Biochemist: The target is Teth39_0655, a UPF0251 protein from Clostridia. Its largely helical site mixes positive charges and polar groups with exposed nonpolar side chains. How does a 71-residue minibinder cover such a surface without stranding groups that would rather be in water?

The target sequence: MPRPPKCRWVRSEPNVTHFKPVGVPMSMLDEVILTVEELEAIRLKDLEGLEQEECAEMMKVSRPTFFRIINSARQKVADALVNGKAIRVEGGNYRVYDEDQRGHRGMRHRHGQWGRED

The starting binder: SNEDEEREILKAILLRILRNLKIELKMKEEREGPSEHLKQLIWLIKDFLEHADEFSPEEIMEFIEDIIEEV

The predicted pose of the binder on its target:
Amino acid sequence: MPRPPKCRWVRSEPNVTHFKPVGVPMSMLDEVILTVEELEAIRLKDLEGLEQEECAEMMKVSRPTFFRIINSARQKVADALVNGKAIRVEGGNYRVYDEDQRGHRGMRHRHGQWGRED
Amino acid sequence: SNEDEEREILKAILLRILRNLKIELKMKEEREGPSEHLKQLIWLIKDFLEHADEFSPEEIMEFIEDIIEEV
């Protein structure tokens, strides 16, 4: 039985996690939370231009899950731009790819064993 | 075809969920102000329904299951 992934795979942790309008005091700003996998979906689909199926494959999610993530992300970005809100990138249910150098990835399991022996 | 029939059944289920969420949102707004979570779910369901013919019945069911877990 295929088992859907519990988390979404992303290329890296974001380096910058907070975006705000210049010259507006924080006390006057509402904030939009964009999750890390939502940012990755924007990167794959809207920045890199990959087709939806390939984006879903890269994030190891189903096509409907990717559809939900990218459209949620787009709505949040649009809200922030149109309404002058800050964006904070945080949270989500994700796992970071290694480049396979040894990036401490120790990952996935063969059938459920292994991620532990470290 | 049978696939088309399954898709229409699943779309009807999503429409029922959407209706219930809209009712819940109106009730919540009366007491606590807007719920961004419920508004976002409602928007996502409406958007998915507009593209539902692009998904197989199995994929539509998976979306429904994900939405139910969010409620």

Structural biologist: We can compare variants with the template, the best design so far. All structures and binding outcomes here come from computation, not experiment.

Biochemist: Take E70->N, in the binder's third helix.

Structural biologist: The starting design has no reliable placement, so E70 has no assignable partner. The replacement is predicted to be helpful and becomes the template. N70 only grazes the target's R68, too little to explain the gain.

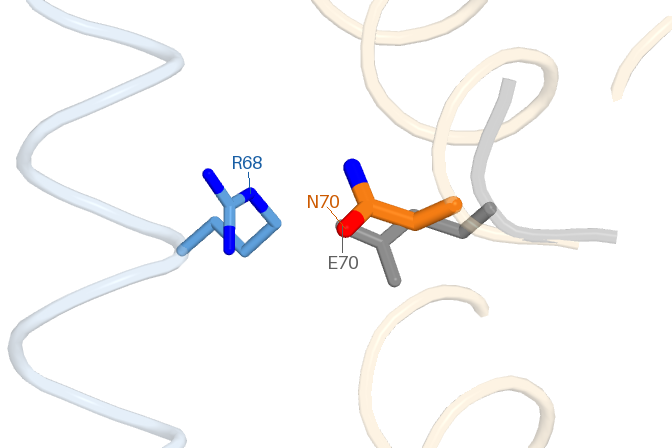
Binder replacement E70->N near target R68, with the old side chain gray, the new one orange and target residues blue, as in all close-ups. In every panel, a dashed line is a polar contact in that particular model; the text counts only contacts that most of the models share.

Biochemist: What about Q40->N, in the second helix?

Structural biologist: Q40 hydrogen-bonds to the target's S72. Shortening it is predicted to be harmful, and the template stays. The binder's placement becomes uncertain; perhaps the shorter amide cannot reach its partner in this setting.

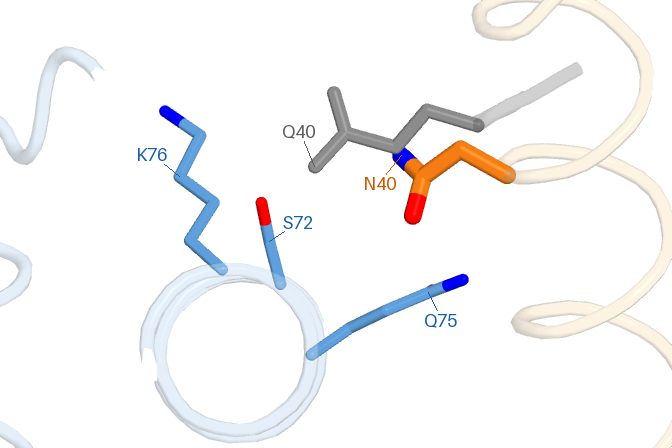
Q40->N with target S72, Q75 and K76.

Biochemist: And E54->W + F55->M + E62->W?

Structural biologist: E54, in helix two, makes a backbone hydrogen bond with target R63. The loop residue F55 lies against target R63, P64 and F67, while E62, in helix three, brushes target S62 and P64. This variant is predicted to bind far worse, with no dependable pose. Lost ring packing or added bulk could be responsible.

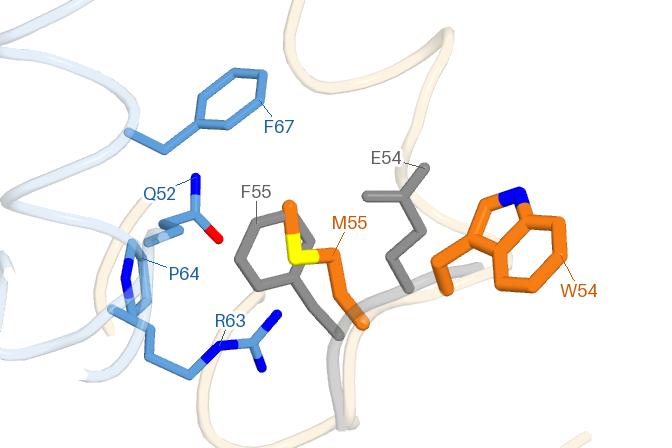
F55->M and E54->W overlaid on the template's pose, with target Q52, R63, P64 and F67.

Biochemist: How does F55->E + F63->I fare?

Structural biologist: Both rings touch the target's P64, F55 from the loop and F63 from helix three. The pair is predicted to diminish binding sharply, and no clear pose remains. A carboxylate probably suits that nonpolar patch poorly, though the isoleucine may share the blame.

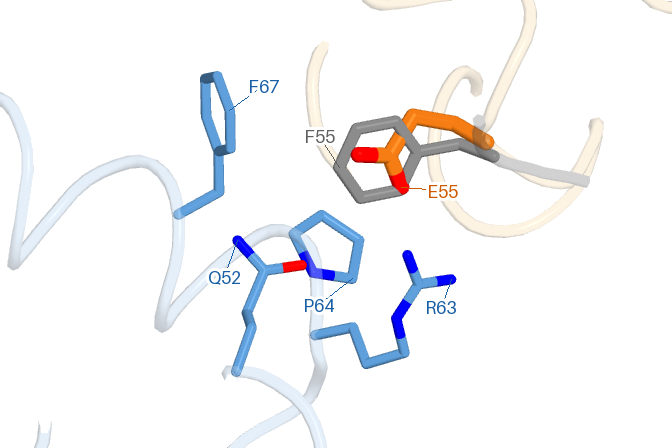
F55->E overlaid on the template's pose, with target Q52, R63, P64 and F67.

Biochemist: Consider K26->R + Q40->N + L44->V.

Structural biologist: K26, in helix one, has no lasting target contact. Q40 bonds to target S72, and L44, a turn along helix two, rests on target N71 and S72. The combination is predicted to bind better and becomes the template.

N40 hydrogen-bonds to S72, including its backbone, and to Q75. V44 sits against R68 and S72, while R26 still has no steady partner. Elsewhere, binder D66 meets target T65, binder D47 loses its hydrogen bond to N71, and binder E36 nears the like-charged target D79. Since N40 alone was predicted to be harmful, context matters: the smaller valine may let it approach more closely.

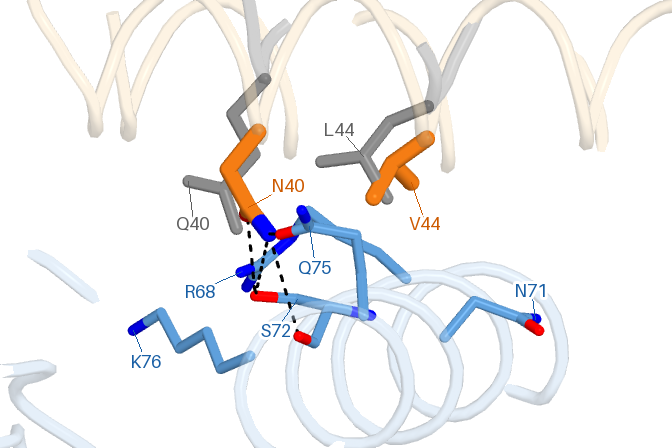
Q40->N and L44->V with target R68, N71, S72, Q75 and K76.

Biochemist: What happens with V44->I + F63->L?

Structural biologist: V44 nestles against target R68 and S72, and F63 against target P64. Though conservative, these replacements are predicted to be very harmful, leaving the pose unresolved. Position 44 may have little spare room, or position 63 may need its ring.

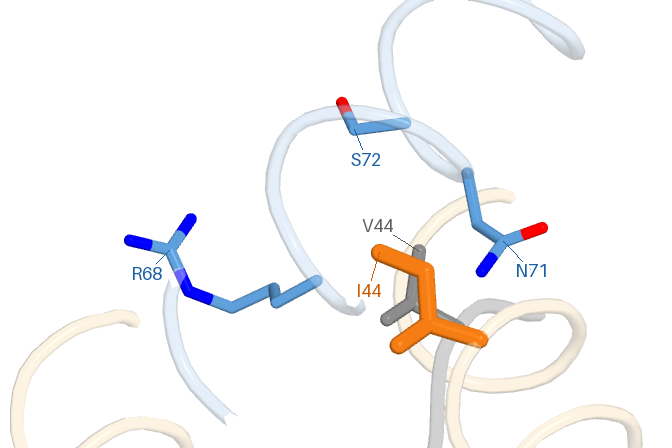
V44->I with target R68, N71 and S72.

Biochemist: And F48->W + F55->M?

Structural biologist: F48, in helix two, and F55 both contact the target's F67, with F55 also covering R63 and P64. The prediction is much worse binding, without a settled placement. Enlarging one ring while removing the other plausibly spoils the fit around F67.

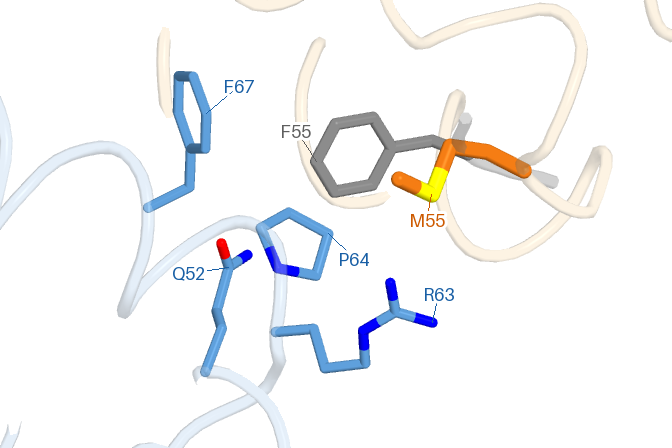
F55->M with target Q52, R63, P64 and F67.

Biochemist: What of W43->Y + N70->L?

Structural biologist: W43, in helix two, leans on target Q75, and N70 skims target R8 and R68. This pair is predicted to boost binding, and both are carried forward. Y43 spans N71 and Q75, and L70 packs against R68. Binder D47 regains its bond to N71, while D66 leaves T65. Leucine may suit the hydrocarbon part of arginine, and tyrosine the polar amides, but their contributions cannot be separated.

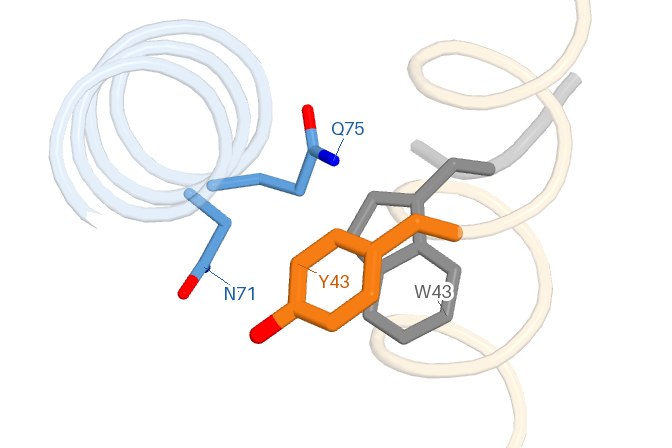
W43->Y with target N71 and Q75.

Biochemist: Suppose we revert with N40->Q.

Structural biologist: N40 is hydrogen-bonded to target S72, its backbone and Q75. The reversion is predicted to bind far worse. Q40 keeps a bond to S72 and touches K76, but loses the backbone and Q75 bonds. In this template, unlike the earlier one, the shorter amide seems to match the spacing of its partners.

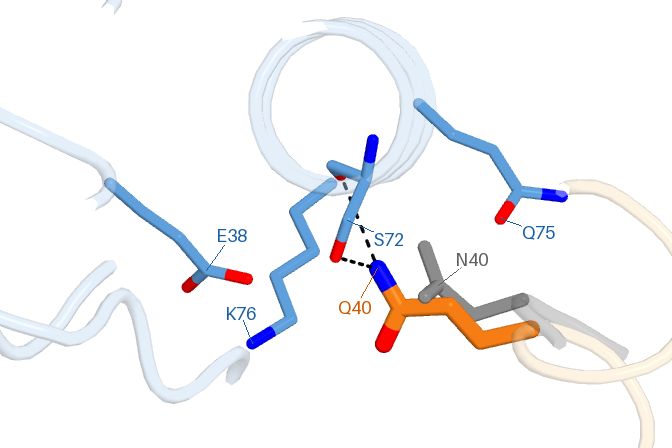
N40->Q with target E38, S72, Q75 and K76.

Biochemist: How about H51->L + F55->Q?

Structural biologist: H51, in helix two, joins F55 against the target's F67. Replacing both is predicted to be severely harmful, and no trustworthy pose emerges. Flat rings may fit best here. Still, F55 has never changed alone, so its importance is an inference.

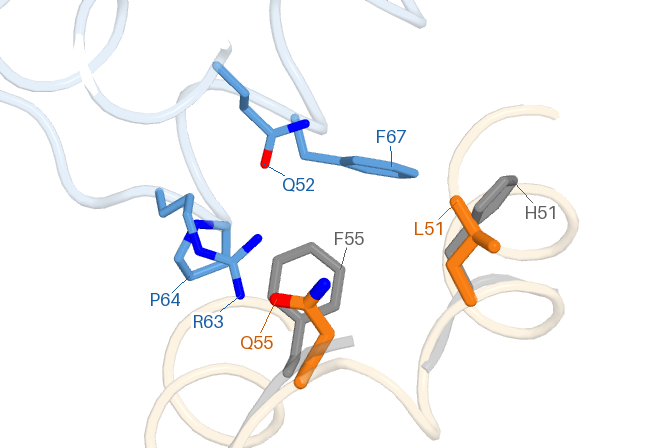
F55->Q and H51->L overlaid on the template's pose, with target Q52, R63, P64 and F67.

Biochemist: And N40->F?

Structural biologist: The asparagine bonds to target S72 and Q75. Phenylalanine is predicted to diminish binding greatly, with no definite placement. Its ring cannot supply those hydrogen bonds and probably crowds the site.

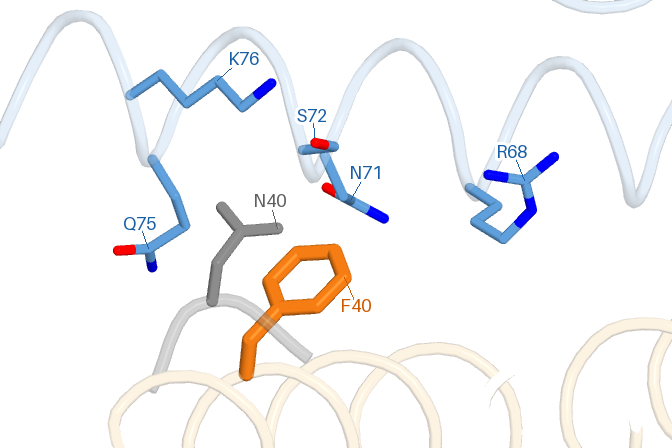
N40->F with target R68, N71, S72, Q75 and K76.

Biochemist: What does F48->H + E69->D do?

Structural biologist: F48 touches target F67, whereas E69, in helix three, has no consistent partner. The variant is predicted to bind much worse and has no reliable pose. A smaller, more polar ring beside F67 is the likelier cause, though the aspartate cannot be excluded.

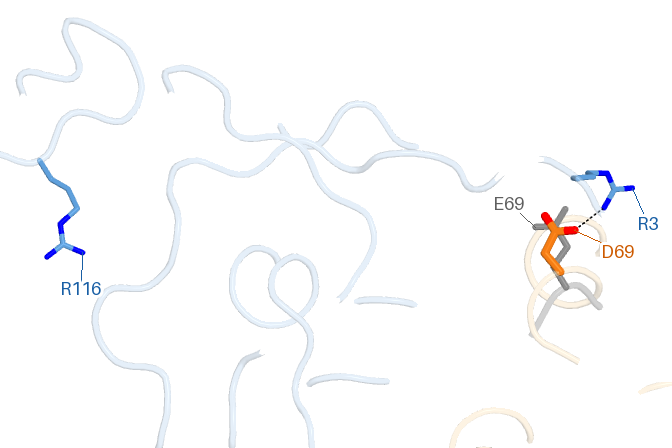
E69->D with target R3 and R116.

Biochemist: Take E62->D + D66->S, both in helix three.

Structural biologist: E62 lightly touches target S62 and P64, and D66 packs against target R68 in a salt bridge. The pair is predicted to be harmful, so the template stands. D62 gains a salt bridge to R3, a hydrogen bond to S62 and packing on P64. But S66 replaces the R68 salt bridge with a neutral hydrogen bond, and binder F63 leaves P64. Those losses may outweigh the gains.

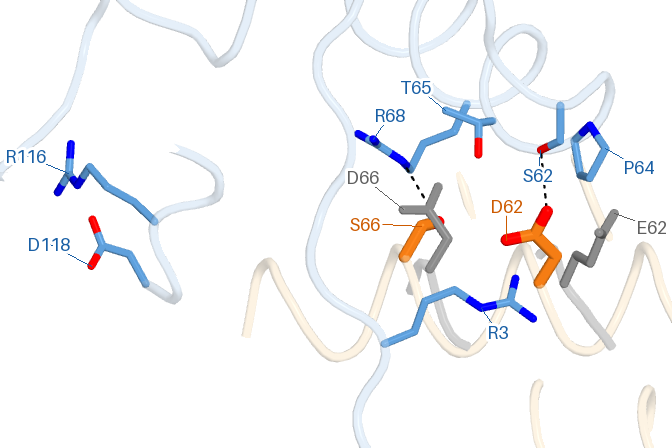
E62->D and D66->S with target R3, S62, P64, T65 and R68 among the residues drawn.

Biochemist: What about E59->V?

Structural biologist: E59, in helix three, forms a salt bridge with target R63 and rests on P64. Valine is predicted to be very harmful, and the placement becomes doubtful. Nonpolar packing alone apparently cannot replace the charge pair.

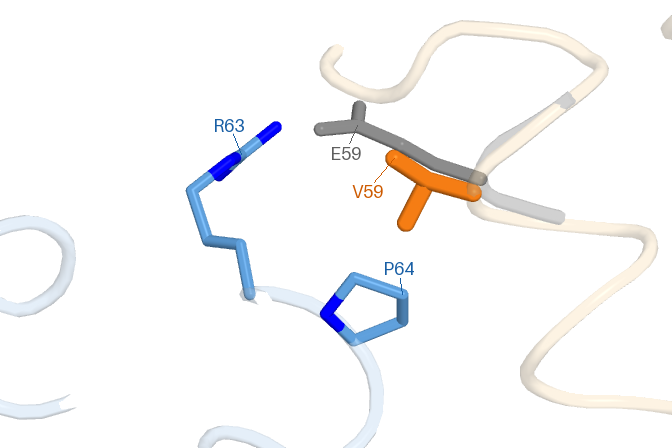
E59->V overlaid on the template's pose, with target R63 and P64.

Biochemist: And E59->R?

Structural biologist: It changes the same partner of target R63 and P64. This too is predicted to bind far worse, without a clear pose. Arginine offers length but would repel R63. Together, the two variants suggest that the negative charge matters.

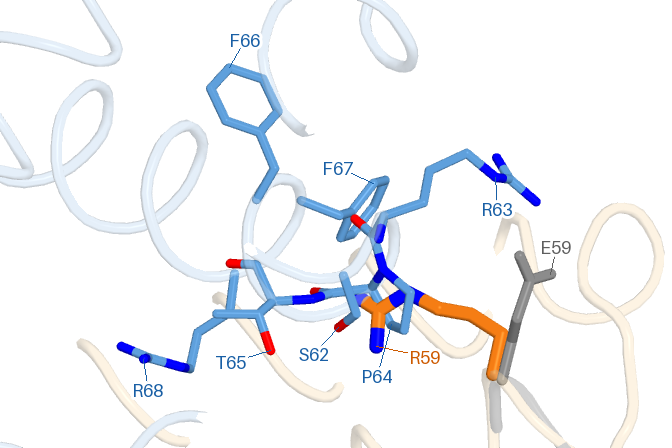
E59->R overlaid on the template's pose, with target residues S62 through R68.

Biochemist: How does D47->A fare, in helix two?

Structural biologist: D47 lies against target F67 and hydrogen-bonds to N71. Alanine is predicted to boost binding greatly and is kept. A47 still touches F67, though it cannot make the N71 bond. Binder E62 now packs on P64 as F63 leaves it, and D66 hydrogen-bonds to T65. Holding a carboxylate against an aromatic ring probably cost more in lost hydration than the bond repaid. Alanine also favors helices.

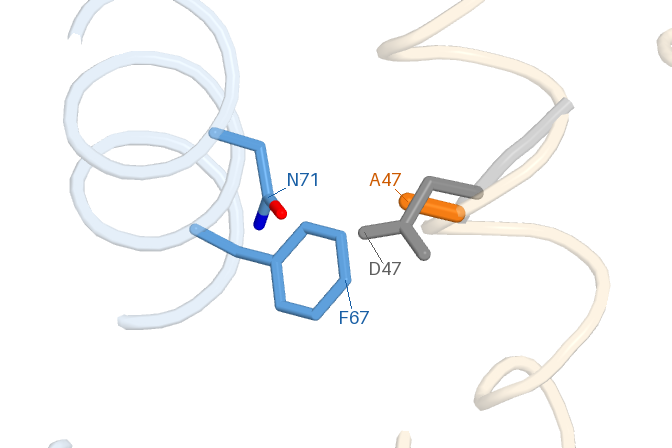
D47->A with target F67 and N71.

Biochemist: Which design comes out best overall?

Structural biologist: That one, carrying K26->R + Q40->N + W43->Y + L44->V + D47->A + E70->L. It has a confidently modelled interface and is predicted to bind far better than the start.

Its sequence: SNEDEEREILKAILLRILRNLKIELRMKEEREGPSEHLKNLIYVIKAFLEHADEFSPEEIMEFIEDIIELV

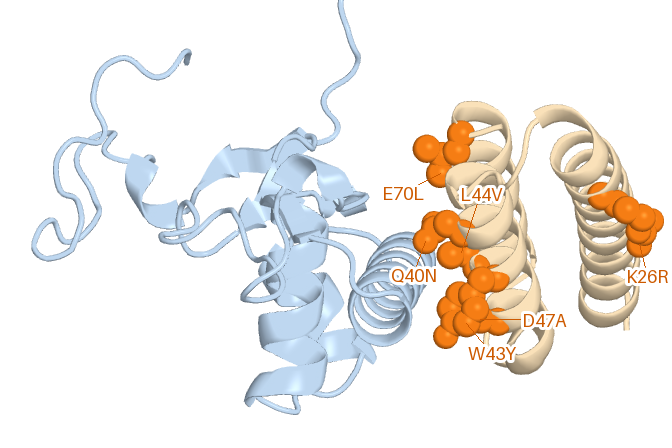
The final complex, with the target pale blue, the binder pale orange and side chains differing from the start as orange spheres.

Biochemist: So what does this target want from a binder?

Structural biologist: The predictions favor nonpolar cover with well-placed polar partners around it, supplied by helices two and three and their loop. Around target F67, they favor small A47 and the rings of F48, H51 and F55, although the ring evidence comes from combined replacements. Along target N71, S72 and Q75, they favor the short amide N40, together with compact V44 and aromatic Y43.

The target's arginines suit acids: binder E59 for R63, and probably D66 for R68, against which F63 and L70 also pack. Binder E62 hydrogen-bonds to target S62 and T65. Binder E36 and E69 form salt bridges with target K85 and K6, though neither is examined alone.

The predictions argue against a carboxylate at binder position 47, longer or bulkier side chains at 40 in this setting, removing or reversing the charge at 59, and disturbing the rings around the target's F67.